Nanobody variants against a putative restriction endonuclease domain-containing protein from Bacteroidota

Target sequence: MATQIQKRLFTVAEYHKMGEVGILPERGVELINGEIIEMSPIGSKHAKVVKKLNKMLGKIFGDEAIISIQDPIIANDLSEPEPDVAVLKYRADFYEDELPHGEDVLLIIEVADTTLVYDSKVKLPLYAASGIPECWVIDLRKKEIQVYWQADDNAYRYLELFHLEDAIHAKTINLELSVAEIFG

Starting nanobody, numbered sequentially along the chain: QVQLQESGGGLVQPGGSLRLSCAASGFPFANHTMSWVRQAPGEGREWVSDITGYTGRTYYADSVKGRFTIARDNVKNTLYLLMDSLKSDDTAVYYCARPNPTILDRNDFAYWGQGTQVTVSS

Computed backbone of the complex, before any changes:
């Protein structure tokens, strides 16, 4: 038998206990597939896009959805990512008693600069496996938006690219945005 | 608050034409698909046409295809329906509607106007 070093994976419950006792940084971490991941600081261009999306989506959805900004969701028992933007099903209690789960999420938007590979190869499969119907990845470097939809196991079946001159349209909800306005 | 106000209805002879307008305010018009829906006396609501926001793609019910043209002006926040070759079966109250942004269903609308009456009679 080959001897292997085993990683001790953490559950969401254990991750929360670590936060409660103060052994985790107050911010800049997320739990992914049982591992605590330190997130890189975000730059001004990333922050600008998140602010614009917050303003635009808030106006579009009004009381018909809740816009979650860099807050945690529970993707599974081993994963609590903090997507840059999530469009959540409306609930009057605003998820006071329990963080949103994958079934509560209509759309995830990740804004990527140096994290494009991580978002595409690690987070997208996680979101698909949790049943989130659509995920956008905004590539700050190329000024392009990747739209993924139709979760099937741990992948999305379809991808469409949108560029600055395009209007981006969601595939699973009735949402259109100007790509130029997002980056503007 | 969302406001949709239709105008341009009236009495017209079969084969005639009308142009309906809908002034929209209180929301980012260009970000939303907009719809015309009609309701004949004693009938349920019938979807007539859609036009998407920025892309301007148009869709029509079979009953009006080739006779009606939907258009929008995203600068003036106005939706239009040009109706040609009108038939008595087109008699209805016509509503400007905004679909629910969280649902892809032509019969699930978040907001409606007051409607404008179109009457086609000889």

All structures and effects of edits described here are inferred from computer predictions, not measured.

Q: The binder's Tyr54, in CDR2, rests on target Ala167, Leu177 and Ser178 and hydrogen-bonds to Glu176 and Glu181. Its Pro101, in CDR3, meets target Phe61, Glu64 and Asn174. What do p.Tyr54Val and p.Pro101Ala do?

A: Predicted affinity is lower, so the start remains the parent, the design that receives the next edits. No reliable binding arrangement emerges. Shrinking both side chains may remove too much contact.

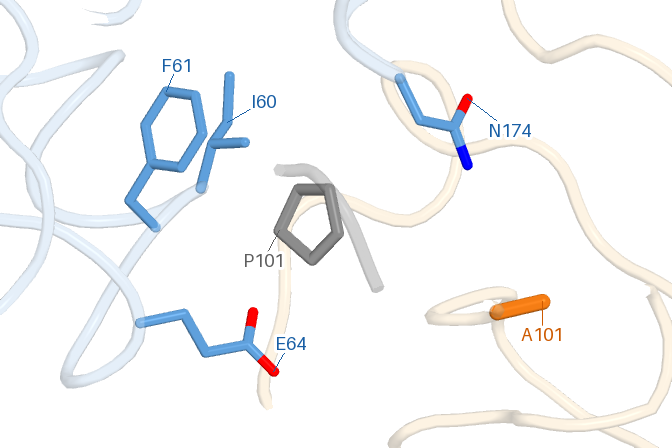
The p.Pro101Ala edit, overlaid on the parent's pose, with the old side chain gray, the new one orange, and target Phe61, Glu64 and Asn174 blue. Here and below, any dashes link polar atoms that lie close in one sampled model; only those that persist from model to model count as bonds in the text.

Q: What about p.Pro28Trp with p.Asn100Tyr? Pro28, in CDR1, lies against target helix residues Lys59 and Ile60, while binder Asn100 grazes target Glu64 and Asn174.

A: The pair is computed to be unfavorable. Its placement is uncertain, perhaps because the large rings are hard to accommodate.

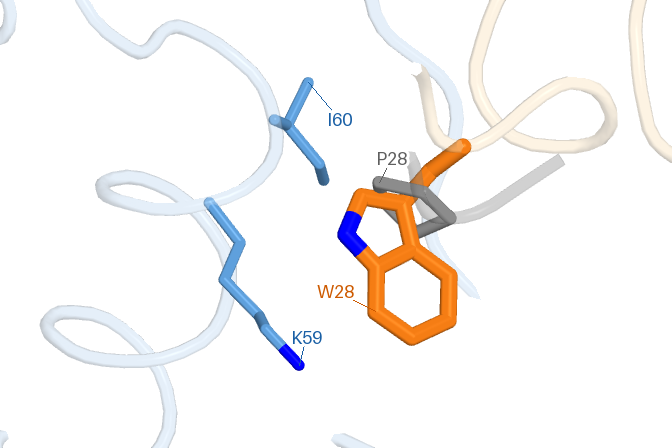
The p.Pro28Trp edit beside target Lys59 and Ile60.

Q: Like Asn100, binder Ile103 only brushes target Asn174. How do p.Asn100Ser and p.Ile103Ser fare?

A: This variant is far more likely to bind, by the model, and becomes the parent. Ser100 hydrogen-bonds to target Glu64, while Ser103 stays peripheral. The new bond may help, as may replacing a little-used greasy side chain.

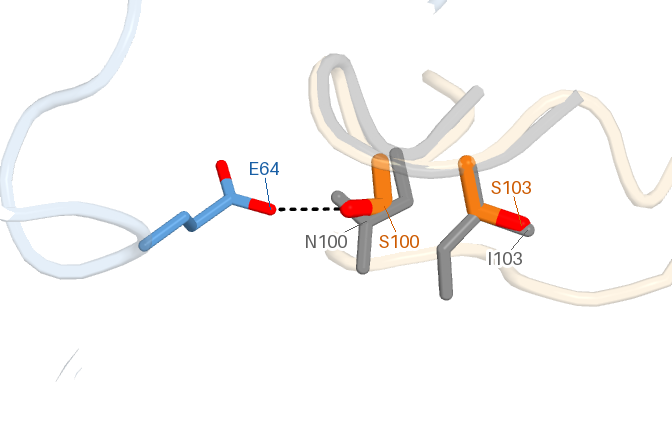
The p.Asn100Ser and p.Ile103Ser edits with target Glu64.

Q: Binder Ser100 now bonds to target Glu64, and Leu104 nestles against the target loop of Thr172, Ile173 and Asn174. What follows from p.Ser100Lys and p.Leu104Tyr?

A: The predicted effect is negative. Tyr104 hydrogen-bonds to target His169 but leaves Thr172, and Lys100 hardly engages target Glu64 despite their opposite charges. Binder His32 also loses a bond to target Ile60's backbone. These losses plausibly outweigh the gain.

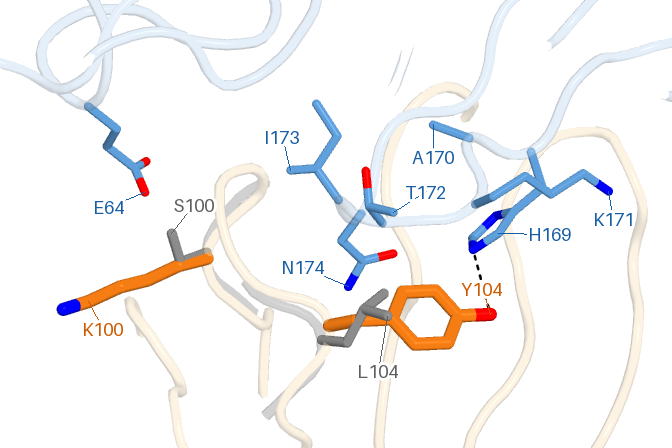
The p.Ser100Lys and p.Leu104Tyr edits with target Glu64, His169 and Asn174.

Q: Binder Gly53 bonds through its backbone to target Glu176, and Ser103 skims target Asn174. What happens with p.Gly53Leu and p.Ser103Tyr?

A: Predicted affinity is much lower, and the model cannot place the nanobody with confidence. Added bulk at either site could be responsible.

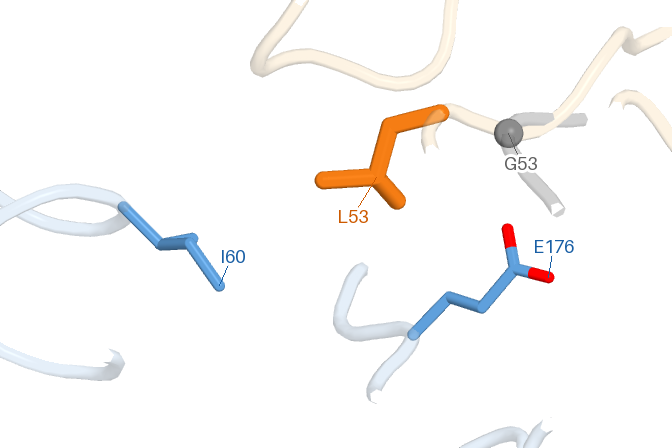
The p.Gly53Leu edit with target Ile60 and Glu176.

Q: How about p.Pro28Ser and p.Pro101Arg, replacing prolines that sit on target Lys59 and Ile60, and Phe61 and Glu64, respectively?

A: They are computed to be strongly unfavorable, with no dependable pose. Losing both prolines may loosen the loops, or arginine may be too long for its site.

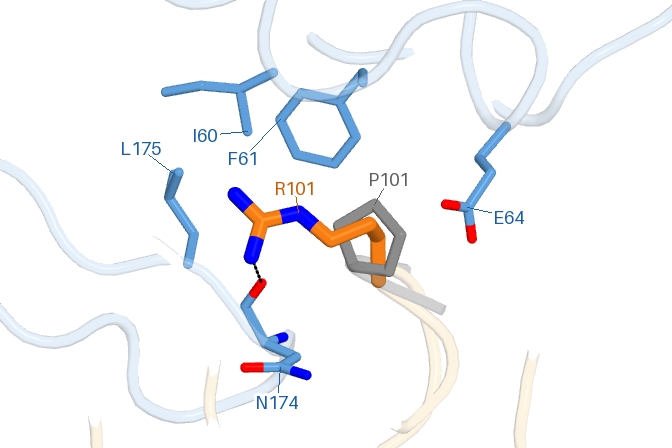
The p.Pro101Arg edit among target Phe61, Glu64 and Asn174.

Q: Binder Thr102 contacts target Phe61, Glu64 and Leu106, while Leu104 covers the target's Ile173 loop. What do p.Thr102Trp and p.Leu104Asn bring?

A: Binding is far less likely, by the model, and the contacts are unresolved. Tryptophan may crowd its neighbors, and polar asparagine may sacrifice leucine's hydrophobic packing.

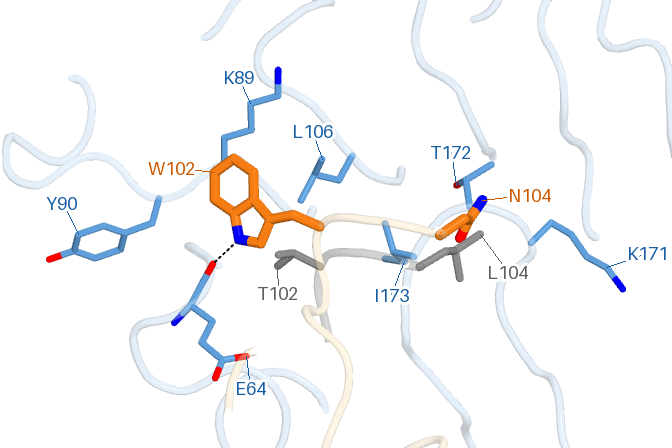
The p.Thr102Trp and p.Leu104Asn edits near target Glu64, Leu106 and Ile173.

Q: Binder Tyr54 lies along the target strand from Glu176 to Ser178, and Ser100 bonds to target Glu64. What comes of p.Tyr54Arg with p.Ser100Thr?

A: The predicted effect is strongly negative. Nearby target glutamates might seem to suit arginine, and threonine keeps a hydroxyl, but without a trustworthy pose the cause remains open.

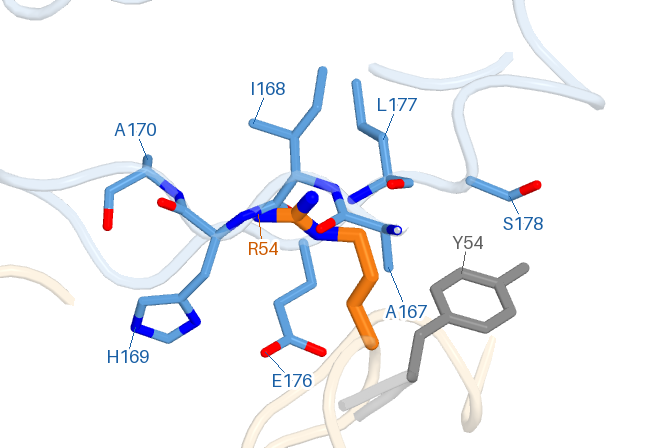
The p.Tyr54Arg edit, overlaid on the parent's pose, near target Ala167, Glu176 and Ser178.

Q: Next to Tyr54, binder Thr55 touches and hydrogen-bonds to target Glu176. What if p.Tyr54Val is paired with p.Thr55Ser?

A: Predicted affinity is higher, and both edits enter the parent. Val54 keeps the strand packing and Ser55 keeps the bonds to target Glu176. Tyrosine's bond to target Glu181 disappears, as does binder Asn31's bond to target Glu176's backbone. Smaller residues may fit the strand more comfortably, though the contacts alone don't explain the gain.

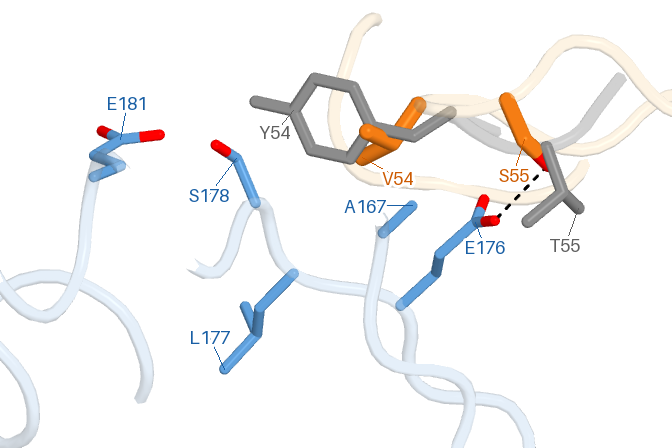
The p.Tyr54Val and p.Thr55Ser edits with target Ala167, Glu176 and Glu181.

Q: Binder Ser103 grazes target Ile173 and Asn174, on the loop that Leu104 leans against. How do p.Ser103Ile and p.Leu104Phe compare?

A: This variant is much less likely to bind, by the model, and has no convincing pose. Extra hydrophobic bulk seems ill-suited to this loop.

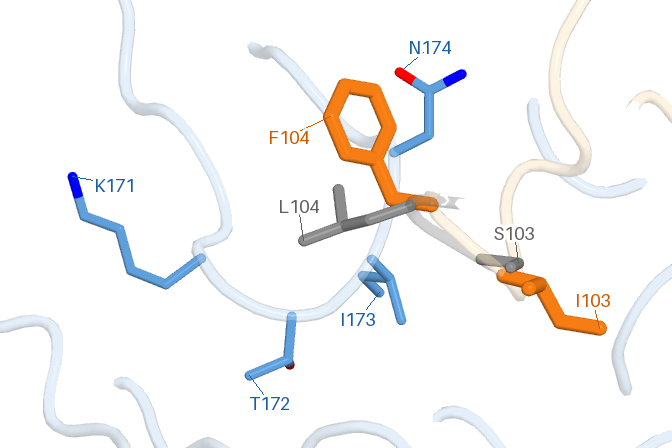
The p.Ser103Ile and p.Leu104Phe edits beside target Lys171 through Asn174.

Q: Binder Thr33 hydrogen-bonds to target Asn174, and Val54 sits on the target's Glu176 strand. What is the effect of p.Thr33Leu and p.Val54His?

A: It is computed to be unfavorable. His54 retains valine's contacts, but Leu33 has no hydroxyl for target Asn174, and binder Thr52 loses its bond to target Glu176. New backbone bonds to those same target residues apparently fail to compensate.

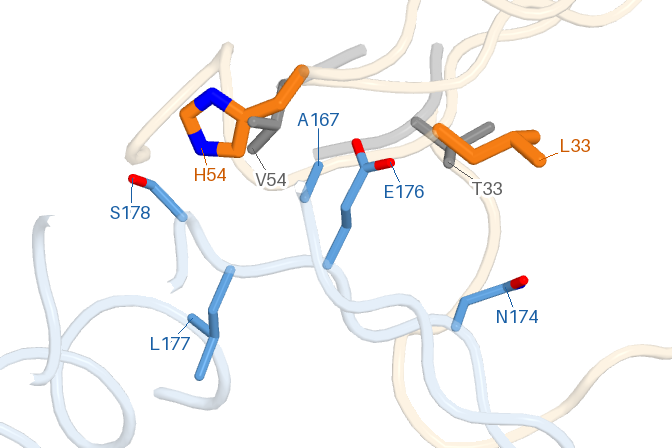
The p.Thr33Leu and p.Val54His edits with target Ala167, Asn174 and Glu176.

Q: Binder Pro28 now rests on target Lys59, while Ser103 stays at the interface's edge. What about p.Pro28Asp with p.Ser103Gln?

A: Predicted affinity is far lower. Asp28 touches target Lys59 without forming a salt bridge, and Gln103 remains marginal. Such similar contacts leave the large drop unexplained.

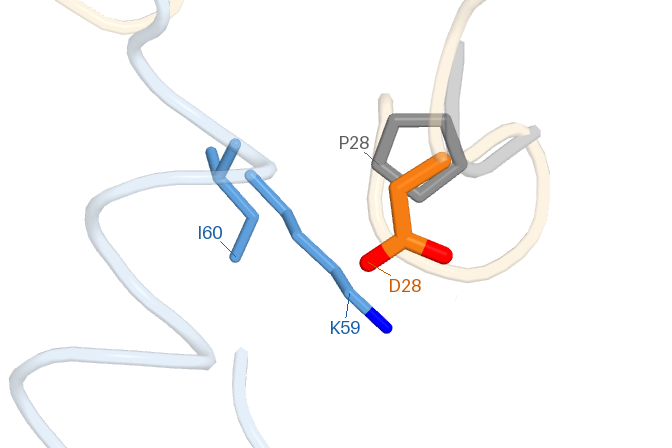
The p.Pro28Asp edit near target Lys59 and Ile60.

Q: In this parent, Ser100 only skims target Glu64 and Asn174, much as Ser103 skims target Ile173. Do p.Ser100Gly and p.Ser103Thr matter?

A: The predicted effect is large and negative, with no settled pose. Flexible glycine or branched threonine could alter CDR3's shape.

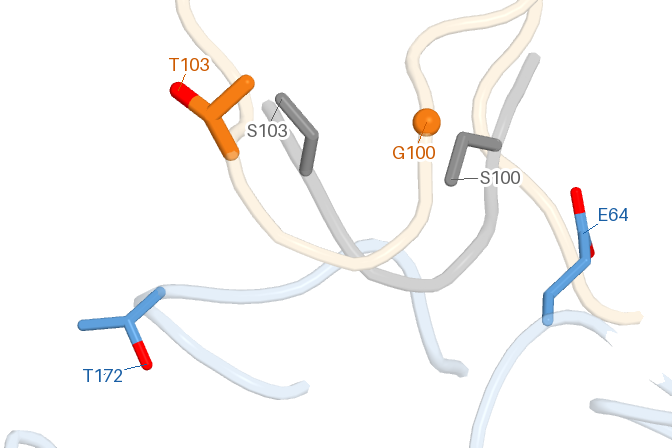
The p.Ser100Gly and p.Ser103Thr edits with target Glu64 and Thr172.

Q: Binder Thr52 hydrogen-bonds to target Glu176, and Tyr111 just reaches target Glu64. How do p.Thr52Pro and p.Tyr111Trp fare?

A: Binding is less likely, by the model. Pro52 cannot donate that bond, a plausible cost, and Trp111 makes no consistent target contact.

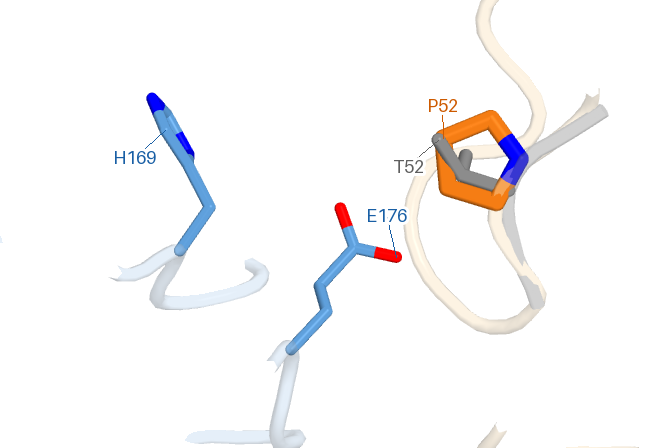
The p.Thr52Pro edit near target His169 and Glu176.

Q: Binder Pro101 and Thr102 both press against target Phe61. What happens with p.Pro101Tyr and p.Thr102Leu?

A: The variant is computed to be highly unfavorable and cannot be placed reliably. Space around target Phe61 may be too tight for larger side chains.

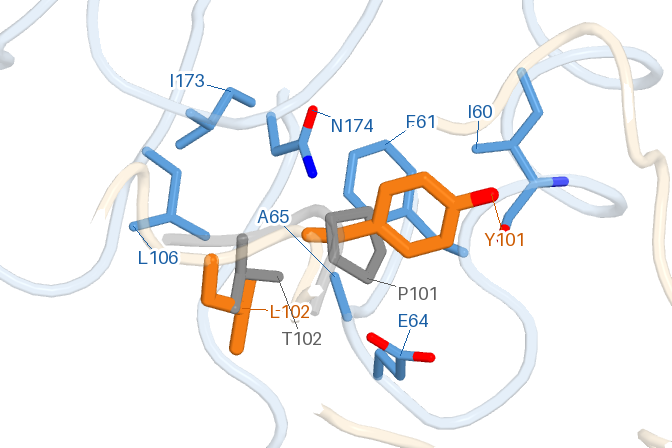
The p.Pro101Tyr and p.Thr102Leu edits among target Phe61, Glu64 and Leu106.

Q: Binder Gly53 and Ser100 lightly touch target Glu176 and Glu64, respectively. What do p.Gly53Thr and p.Ser100Glu do?

A: Predicted affinity falls sharply, and the binding geometry is unclear. Glu100 might repel target Glu64, or position 53 might lack room for a side chain.

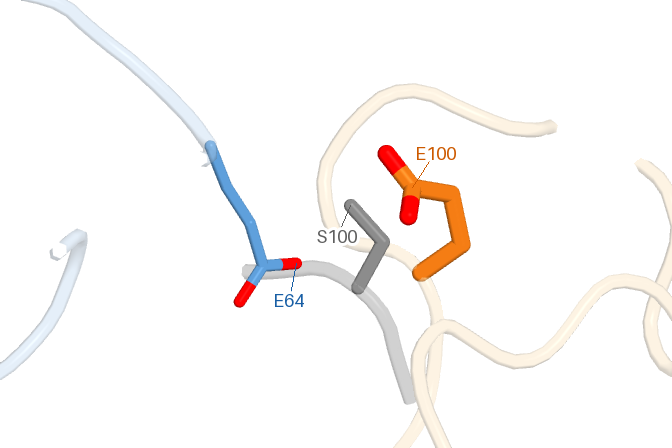
The p.Ser100Glu edit, overlaid on the parent's pose, beside target Glu64.

Q: Binder Ser55 bonds to target Glu176, and Leu104 contacts target Thr172 through Asn174. What about p.Ser55Thr with p.Leu104Phe?

A: The predicted effect is strongly negative. Thr55 keeps the bonds and Phe104 additionally reaches target Lys171, but binder Val54 loses target Leu177. The extra bulk may shift CDR2, although the contacts hardly explain so large an effect.

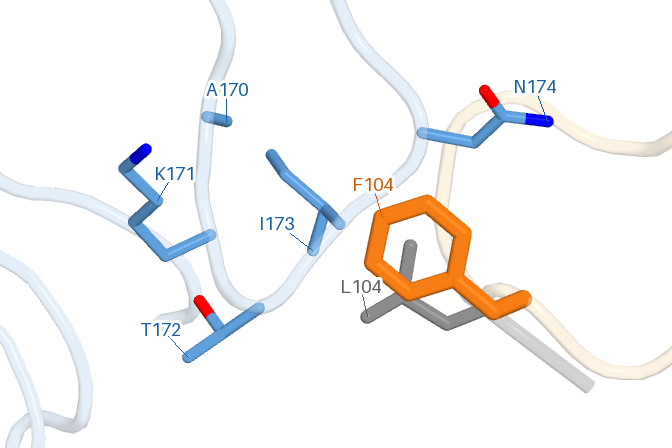
The p.Leu104Phe edit beside target Ala170 through Asn174.

Q: Binder Asn31 touches target Ile60, while Pro101 meets target Phe61 and Glu64 and bonds backbone to backbone with Asn174. What comes of p.Asn31Tyr and p.Pro101Ala?

A: The variant is more likely to bind, by the model, and both edits are kept. Tyr31 spans target Ile60, Leu177 and Glu181, hydrogen-bonding to the last. Ala101 retains target Phe61 and Asn174, and both its backbone and binder Ser100 now bond to target Glu64. Tyrosine's reach may help, as may alanine's backbone NH, which proline lacks. Since p.Pro101Ala also appears in the unfavorable first variant, it cannot be credited alone.

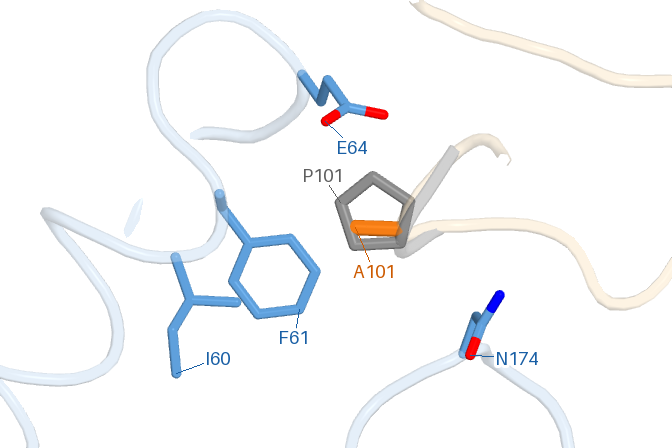
The p.Pro101Ala edit with target Ile60, Phe61, Glu64 and Asn174.

That variant is the best overall, with far higher predicted affinity than the start and a confidently modelled interface. It carries p.Asn31Tyr, p.Tyr54Val, p.Thr55Ser, p.Asn100Ser, p.Pro101Ala and p.Ile103Ser.

Final sequence: QVQLQESGGGLVQPGGSLRLSCAASGFPFAYHTMSWVRQAPGEGREWVSDITGVSGRTYYADSVKGRFTIARDNVKNTLYLLMDSLKSDDTAVYYCARPSATSLDRNDFAYWGQGTQVTVSS

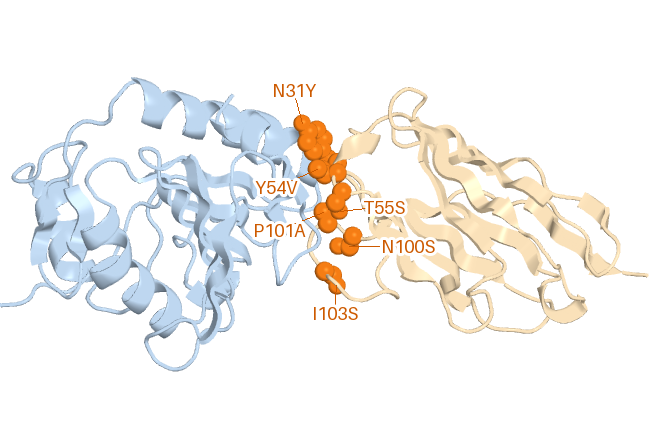
The whole final complex, with the target pale blue, the binder pale orange and side chains that differ from the start as orange spheres.

Because every edit comes paired, this target's preferences at single positions are inferences. In CDR1, the predictions favor Pro28 and His32 against target Ile60, a tyrosine at 31 reaching target Glu181, and a hydroxyl at 33 for target Asn174. In CDR2, they favor glycine at 53, compact valine at 54 on the target strand, and small hydroxyl residues at 52 and 55 near target Glu176.

In CDR3, the predictions favor serine at 100 facing target Glu64, which also forms a salt bridge with the binder's unedited Arg98. Small residues at 101 and 102 suit target Phe61, while serine at 103 and leucine at 104 suit the target's Ile173 loop. The models argue against variants with charge at 100, aromatic rings at 104, or added bulk at 53 and 100 through 103.